# Shaping a minibinder against a Halothiobacillus octanoyltransferase

How can a small protein grip a surface that mixes exposed backbone, nonpolar patches and flexible, positively charged side chains? Backbone groups need well-aligned hydrogen-bond partners, nonpolar patches need complementary shapes, and charges must be compensated for any water they lose. This site on an octanoyltransferase from an unclassified Halothiobacillus poses all three problems.

Target sequence: MSLIDYGADCDYAELLAKMQSFTRSRQPDTEDEFWVLSHRPVFTQGLNGQPQHVLDPGDIPVVRTDRGGQVTYHGPGQLVVYTLVDLKRAGVGVRAWVTALEQVVIDYLTEFAVQAERLQGAPGVYVDGAKIAALGLKVRQGRCYHGLSLNLDVDLAPFARINPCGMANLPVTDLRRCADIKRNQMPDYRQAGSAIVLGLQKILLEQSPMA

Starting binder, 69 residues: ELDEELLDLIRDYVNYLWDHDDDDLDIFFESYYRDGDRHYFSARTDDGDRFYVVFDINDLDDADLYVGF

Predicted complex (target, then binder):
């Protein structure tokens, strides 16, 4: 299970094409990969994205994508982890994987004394009702891609230009706003991504069909 | 229109994809539309999870499952 750092300022369409190619061509013995990165500003519309939820994109490009969900935003200071995992081989159902993605973020936030939670019927991670992490997946033949985003230190203004998750006025936050730490104590996407990926790797090893 | 027997097979396969090794979750299809040979379902579980399924009815093993919010 490999961690690959794609860097900051990544182009969304390029990474999307890479995920699709990896997932299409992977073999039963291909090692799972976790891609850690940050995107340049972009709005993405998933499978059920509705045009009315893109209110005023301005100069930020809007890209159609093949994950589940409605429109969301990616940009500087947001960790993105793409999970290229063969869930069928791992013996892990999609429900359990979504739970794992949420849990590793919740656990990571406790390192900053931030108490986060799930909301029933609304996958993602929330702090005091404000969304701090989003999930989006596509699973084909048990092969998963896309993943999660975690807001570390993000310009949140672009979120006001959309209805994230199709929900008007959904509060959005980041770690910088929730944690009582100085800016030079903030993790960057590499530090946060490494911790998140380690957590996911441990969960997959524990879920491995050894029995 | 899909017949009830095929809908039950689809429901069983979606339950396997979603909950893999576990119990019979009740899965409710909330909406449906078709684009050529591809069939798009929105789904809800009895415990409140939501997702989308897209498949060709002639190849259920190639179904796509989408989660996102």

Initially, the binder's fourth strand pairs with the target's backbone at Leu137 and Val139, while its first helix meets target Val94 and Arg95. Each variant is built on, and compared with, the best so far, called the working design. Swaps always refer to the binder. All structures and effects here come from computational prediction, and real binding may differ.

## H20S + F69N

Binder His20 rests against the target loop from Gly91 to Gly93. The terminal Phe69 contacts target Pro123 and Cys165, and its backbone bonds to Lys131 and Leu135.

The modelled interaction gets stronger, and this becomes the working design. Ser20 only grazes its loop. Asn69 keeps the packing, adds target Ala122, hydrogen-bonds to Lys131 and pairs its backbone with Gln70. A polar amide plausibly suits this partly polar corner, though either swap could be responsible.

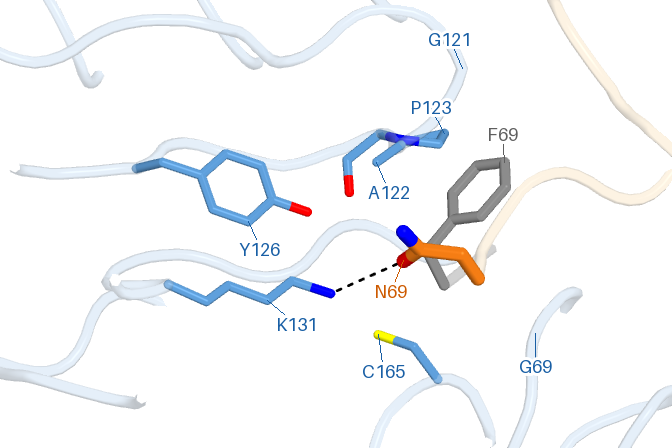
F69N, with the old side chain gray, the new one orange, and target residues including Pro123, Lys131 and Cys165 blue. Dashes in these pictures mark polar contacts in a single prediction; some don't hold up in repeat predictions, and the text doesn't count them.

## L17I + S20A + Y66A

Binder Leu17 makes a backbone hydrogen bond with target Val94, and Ser20 skims Val92 and Gly93. Tyr66, on the fourth strand, lies across target Leu47, Asp66, Arg67, Gly68 and Lys138.

This variant ranks far lower. Ile17 preserves the backbone bond and Ala20 remains peripheral, but Ala66 hardly reaches its neighbors, and binder Tyr52 loses target Leu47. Removing the broad aromatic surface is the likeliest cause.

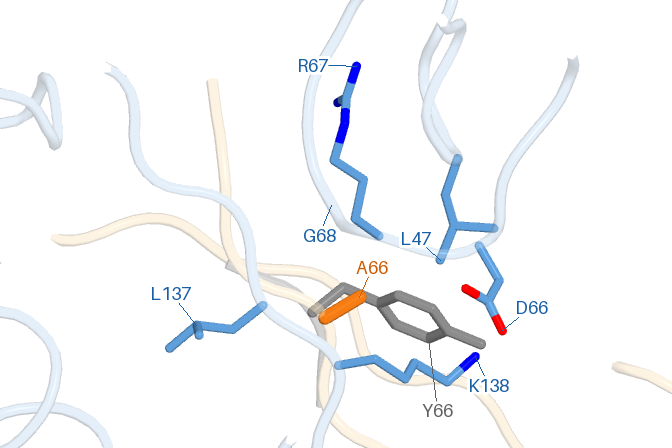
Y66A beside target Leu47, Asp66, Arg67, Gly68 and Lys138.

## D64S + V67A + N69G

Binder Asp64 forms salt bridges with target Lys138 and Arg140. Val67 nestles against target Val98, Pro123 and Leu137, while Asn69 bonds to Gln70 and Lys131.

The result scores far below the working design. The salt bridges vanish, and Ala67 and Gly69 offer only backbone bonds, to target Leu137 and Leu135. Backbone pairing apparently needs side-chain support, although the three losses cannot be weighed separately.

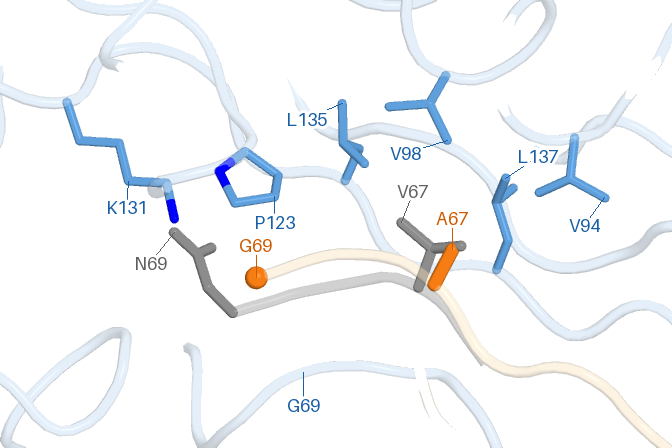
N69G and V67A near target Val98, Pro123, Lys131 and Leu137.

## L17Y + W18I + D61E

In the binder's helix, Leu17 and Trp18 both bond to target Val94 through the backbone; Trp18 also bonds to Arg95 and covers both residues. Asp61 makes a backbone hydrogen bond to target Gln141.

The ranking is essentially unchanged, so the working design stays. Tyr17 reaches target Lys88, Gln141 and Gly142, whereas Ile18 gives up packing on Val94 and Glu61 makes no lasting contact. Gains and losses may cancel.

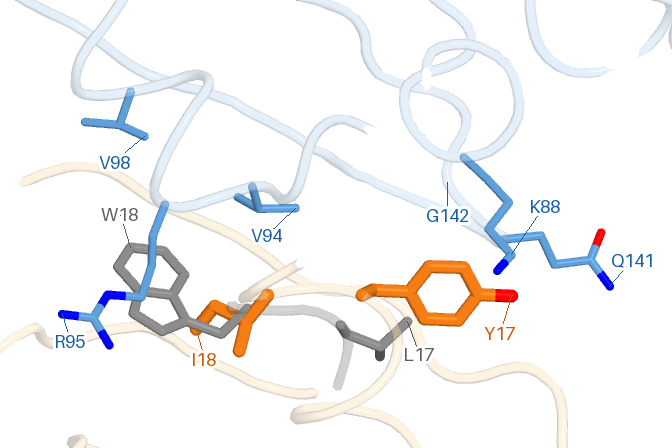
W18I and L17Y among target Lys88, Val94, Arg95 and Gln141.

## L25K + N69Q

Binder Leu25, in a loop, brushes target Arg95. Asn69 sits against target Ala122, Pro123 and Cys165 and hydrogen-bonds to Lys131.

This pair scores about level and is not kept. Gln69 retains the Lys131 bond, adds one to target Tyr126, and trades Pro123 for Met167. Lys25 brings positive charge near target Arg95, which loses its salt bridges with binder Asp47 and Asp49. A useful amide may be masking a repulsive lysine.

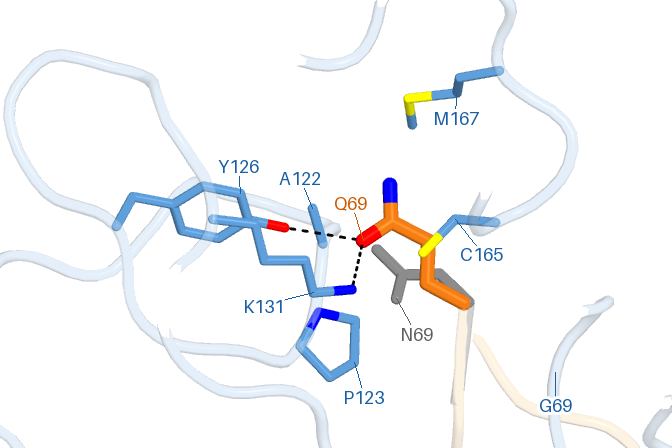
N69Q near target Tyr126, Lys131, Cys165 and Met167.

## D19L + A63V + Y66F

Binder Asp19 packs against target Arg95 in a salt bridge, and Ala63 lightly touches Val139 through Gln141. Tyr66 covers the target patch between Leu47 and Lys138.

The variant ranks higher, and all three swaps carry forward. Leu19 still leans on target Arg95, Val63 remains marginal, and Phe66 retains most of the ring's contacts. Neither the Asp19 charge nor the tyrosine hydroxyl seems essential, but the contacts do not explain the gain.

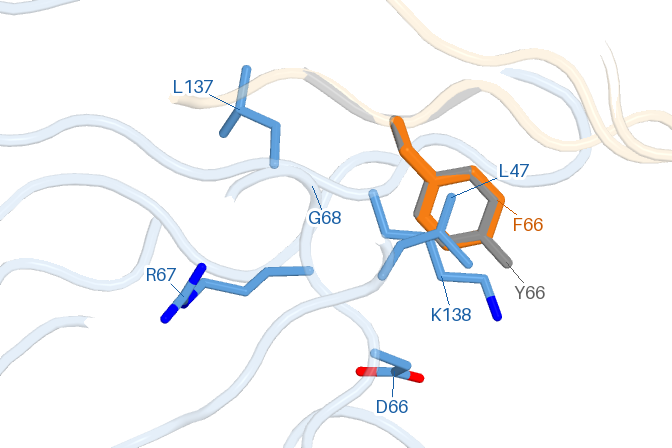
Y66F against target Leu47, Asp66, Gly68 and Lys138.

## L17V + V63H + G68L

Binder Leu17 bonds to the backbone of target Val94, and Val63 skims Val139 through Gln141. Binder Gly68 passes close to target Gly68, Gly69, Leu135 and Gly136.

Here the modelled interaction gets much weaker. Val17 keeps its bond, His63 meets target Gln141 and Leu68 meets Asn48, but binder Phe66 loses target Gly68 and binder Asp62 loses its salt bridge with Arg140. Leucine may be too bulky for this glycine-lined passage.

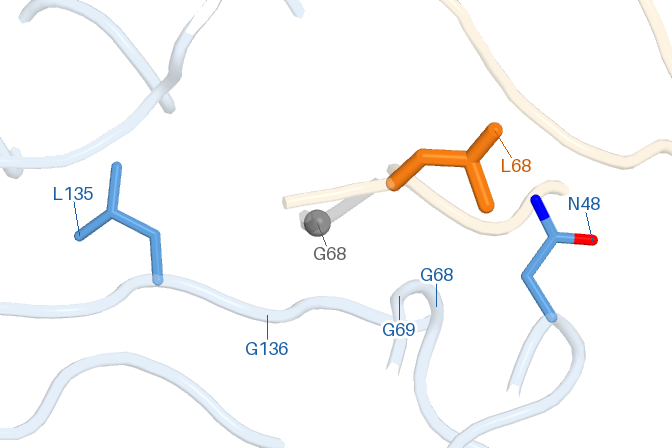
G68L beside target Asn48, Gly68, Gly69 and Gly136.

## L17Y + W18I

These helix swaps return without D61E, on the newer working design. Binder Leu17 and Trp18 hydrogen-bond to the target's backbone, with the tryptophan covering Val94 and Arg95.

The pair ranks far lower. Tyr17 again reaches target Lys88, Gln141 and Gly142, but Ile18 keeps only backbone bonds, and binder Leu19 also loses its packing on Arg95. That lost coverage may matter; the earlier neutral result suggests the cost depends on the surrounding sequence.

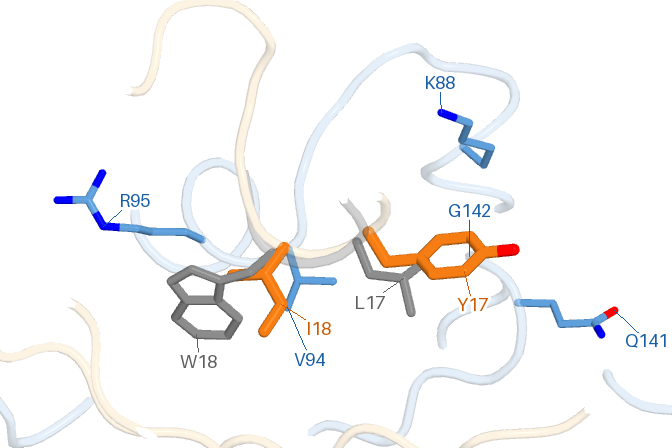
L17Y and W18I near target Lys88, Val94, Arg95 and Gly142.

## Y16A + S20A + V67L

Binder Tyr16 grazes target Lys88, and Ser20 the loop from Gly91 to Gly93. Val67 fits against target Val98 and Leu137.

The variant scores far below the working design. Ala16 loses touch, Ala20 meets target Val92, and Leu67 shifts its packing from Leu137 to Pro123. Binder Asp64 also separates from target Lys138. Leucine may displace the strand, hinting that position 67 needs valine's particular shape.

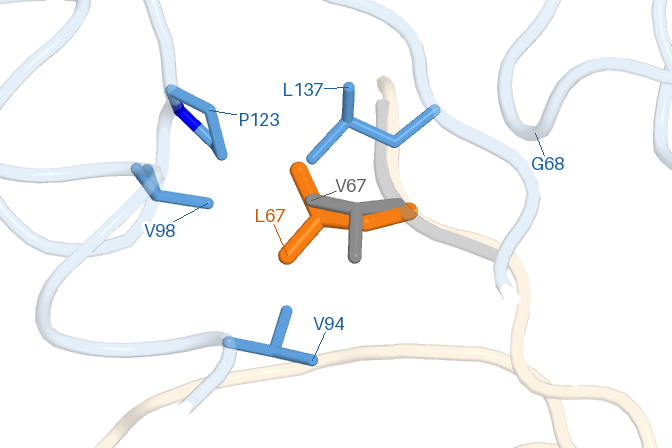
V67L among target Val98, Pro123 and Leu137.

## D62F + V63M

On the fourth strand, binder Asp62 forms a salt bridge with target Arg140, while Val63 has only glancing contact with Val139 through Gln141.

The modelled interaction gets weaker. Phe62 lies against target Arg140 and Gln141, and Met63 gains nothing from its length. The added bulk apparently fails to repay the lost charge pair, though methionine could carry its own cost.

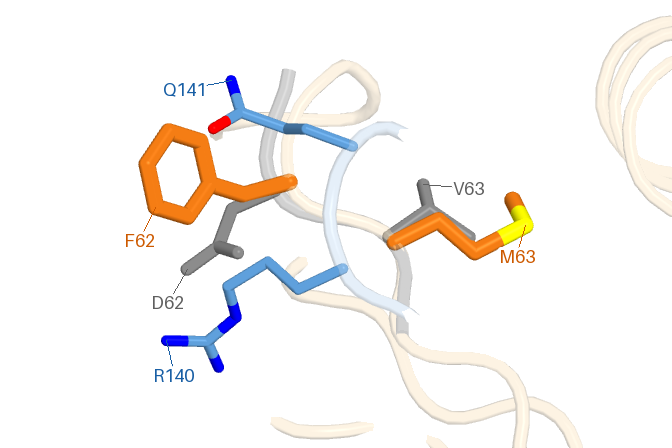
D62F and V63M beside target Arg140 and Gln141.

## W18I + A43P + Y52T

Binder Trp18 covers target Val94 and Arg95, and Ala43, on the second strand, has no stable target contact. Tyr52, on the third, touches target Leu47 and hydrogen-bonds to Asn48.

The ranking barely moves, and the working design stands. Ile18 retains only backbone bonds, Pro43 stays clear of the target, and Thr52 keeps just Leu47. Compensation may come from binder Leu25 and Phe51, now against target Arg95, and binder Val54, now against Leu47.

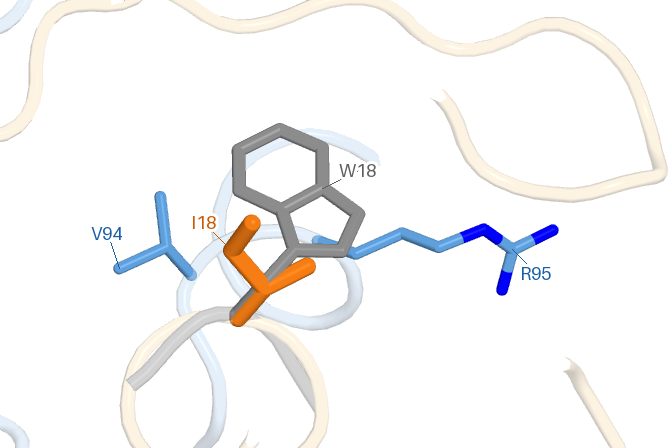
W18I beside target Val94 and Arg95.

## L17Y + S20M + D62V

Binder Leu17 contributes its backbone bond to target Val94. Ser20 scarcely engages the loop from Gly91 to Gly93, and Asp62 pairs with target Arg140.

This combination scores above the working design and replaces it. Tyr17 reaches target Gln141 and Gly142, while Met20 spreads over Lys88 and the adjoining loop. Val62 surrenders the salt bridge, but binder Val63 gains a backbone bond with target Gln141. Broader packing and extended strand pairing probably outweigh the lost charge.

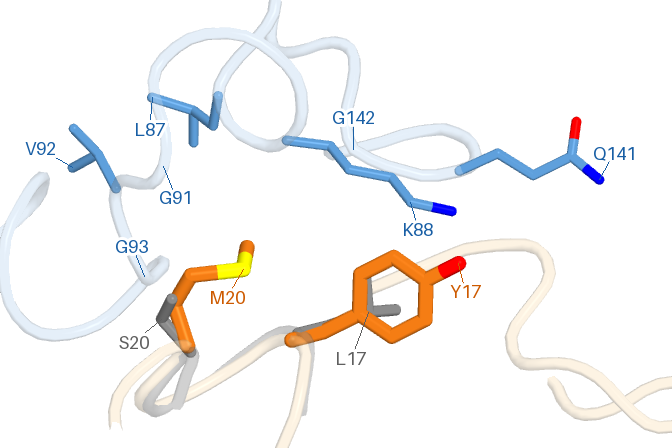
L17Y and S20M near target Lys88, Gly91, Val92, Gln141 and Gly142.

## L25F + Y52W + N69H

Binder Leu25 skims target Arg95, Tyr52 contacts Leu47 and Asn48, and Asn69 hydrogen-bonds to target Lys131.

These larger side chains rank lower. Phe25 settles on target Arg95, and Trp52 keeps the Asn48 hydrogen bond with less packing. His69 adds target Met167 but loses the Lys131 bond, which may be worth more than the extra surface.

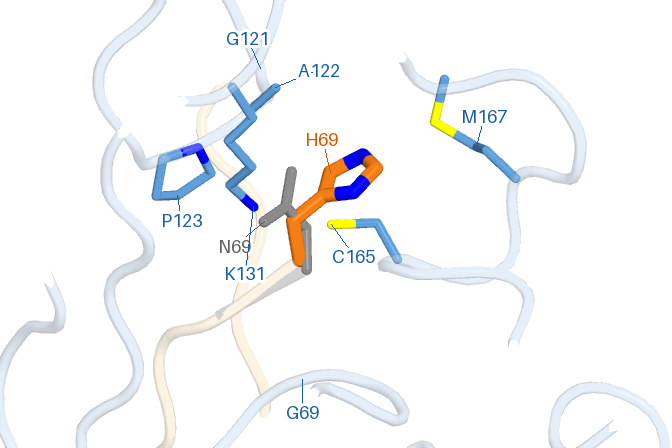
N69H near target Pro123, Lys131, Cys165 and Met167.

## V63I + F66R

Binder Val63 now packs against target Arg140 and pairs with the Gln141 backbone. Phe66 spans target Leu47, Asp66, Gly68 and Lys138.

The modelled interaction becomes far weaker. Ile63 loses its firm contacts, and Arg66 keeps only Leu47 while placing its charge near target Lys138. Binder Tyr52 also loses its hold, as does the Asp64 salt bridge with target Arg140. Repulsion and the missing ring are the probable causes.

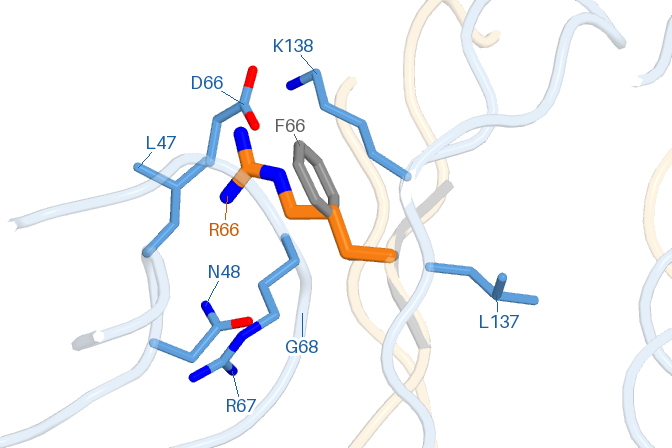
F66R near target Leu47, Asp66 and Lys138.

## D21N + D47P + V63T

Binder Asp21, in a loop, has no persistent target contact. Asp47 forms a salt bridge with target Arg95, and Val63 engages Arg140 and Gln141.

No clear difference emerges, so nothing carries forward. Asn21 remains unengaged and Pro47 forfeits the salt bridge, suggesting that it is dispensable here. Thr63, similar in shape to valine, preserves the backbone bond with target Gln141.

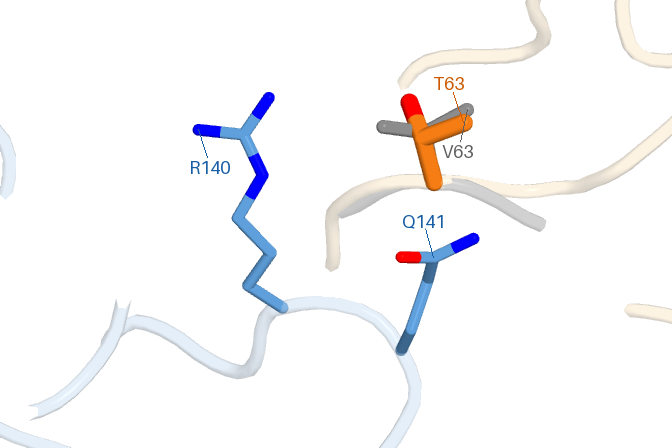
V63T beside target Arg140 and Gln141.

## V63A + F66Y + N69D

Along the binder's final stretch, Val63 bonds to target Gln141, Phe66 covers the Leu47 patch, and Asn69 touches Ala122, Pro123 and Cys165 while bonding to Lys131.

The variant scores below the working design. Tyr66 adds a hydrogen bond to target Lys138 and Asp69 a salt bridge with Lys131, but Ala63 loses its backbone bond and Asp69 leaves Ala122. The new polar contacts may not repay the looser strand and the cost of shedding water.

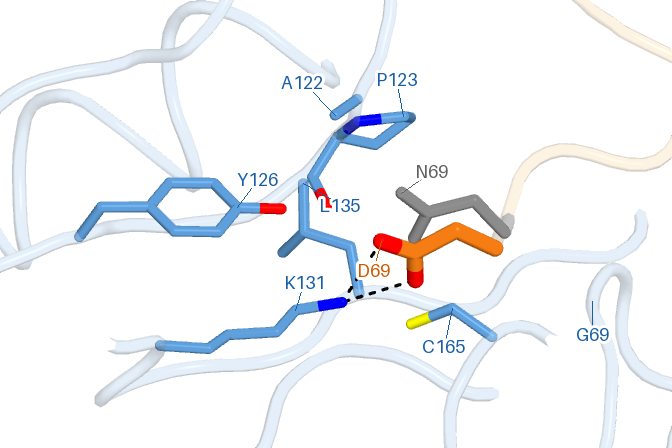
N69D near target Pro123, Lys131 and Cys165.

## W18I + D47K + Y52T

Binder Trp18 holds target Val94 and Arg95, Asp47 pairs with that same arginine, and Tyr52 contacts target Leu47 and Asn48.

This set ranks much lower. Ile18 keeps only Val94, Thr52 keeps only Leu47, and Lys47 lies against target Arg95. W18I and Y52T were tolerated alongside A43P, so charge reversal is a reasonable suspect, although the working design has changed since then.

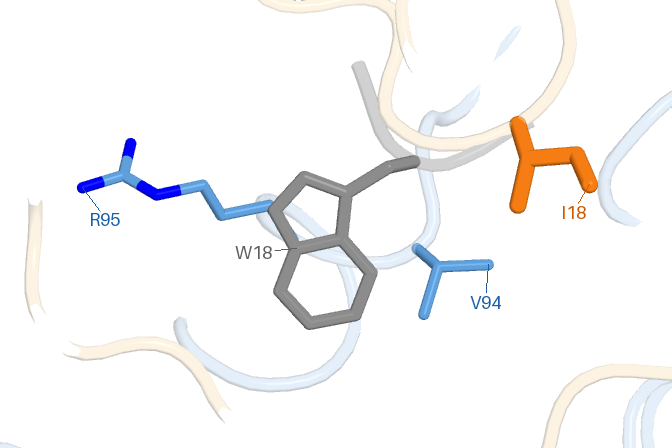
W18I near target Val94 and Arg95.

## L65F + F66Y

Binder Leu65 touches target Val94 and pairs with the Val139 backbone. Phe66 rests on target Leu47, Asp66, Gly68 and Lys138.

The two designs rank about equally, and the working design is retained. Phe65 keeps the backbone bond and moves its packing to target Val139, while binder Tyr17 loses Gln141 and Gly142. Tyr66 reproduces the phenylalanine contacts, suggesting that either ring serves.

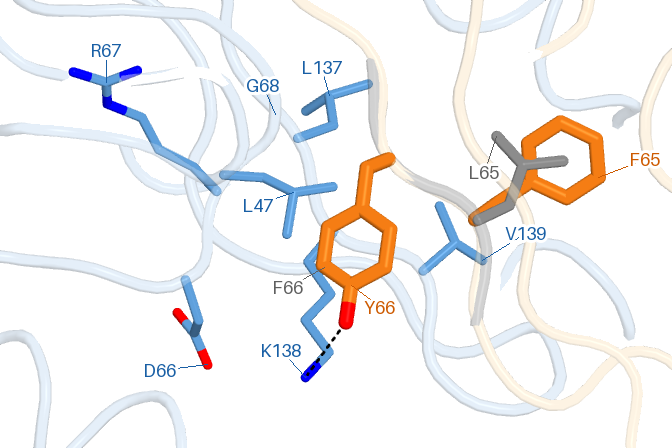
F66Y and L65F near target Leu47, Lys138 and Val139.

## What this target wants from a binder

The best design comes from L17Y + S20M + D62V and also carries D19L, A63V, Y66F and F69N. It ranks far above the start, with a confidently predicted interface.

Final sequence: ELDEELLDLIRDYVNYYWLMDDDDLDIFFESYYRDGDRHYFSARTDDGDRFYVVFDINDLDVVDLFVGN

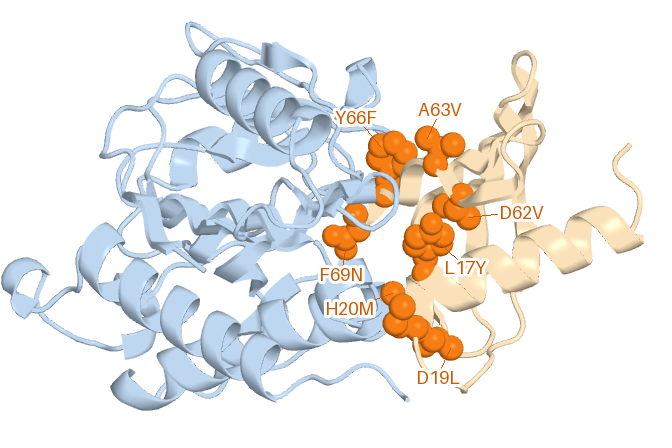
The final complex, with the target pale blue, the binder pale orange, and side chains that differ from the start as orange spheres.

The predictions favor a binder strand paired with target Leu137, Val139 and Gln141 and supported by well-fitted side chains. They point to a compact, branched residue at binder position 63, an acid at 64 facing target Lys138 and Arg140, phenylalanine or tyrosine at 66, valine at 67 and glycine at 68. At 69, they favor a neutral amide that reaches target Lys131.

Around the helix, the favored combination is binder Tyr17, Trp18, Leu19 and Met20, covering the target from Lys88 to Arg95, with binder Tyr52 separately engaging target Leu47 and Asn48. Losing the tryptophan is tolerated only in some settings. Because swaps came in groups, all these individual preferences remain inferences.

The predictions discourage removing the ring at 66, crowding 68, resizing 67 or placing positive charge near target Arg95 or Lys138. Despite the many basic residues at this site, several binder acids prove replaceable, and a good steric fit appears to count for more than collecting salt bridges.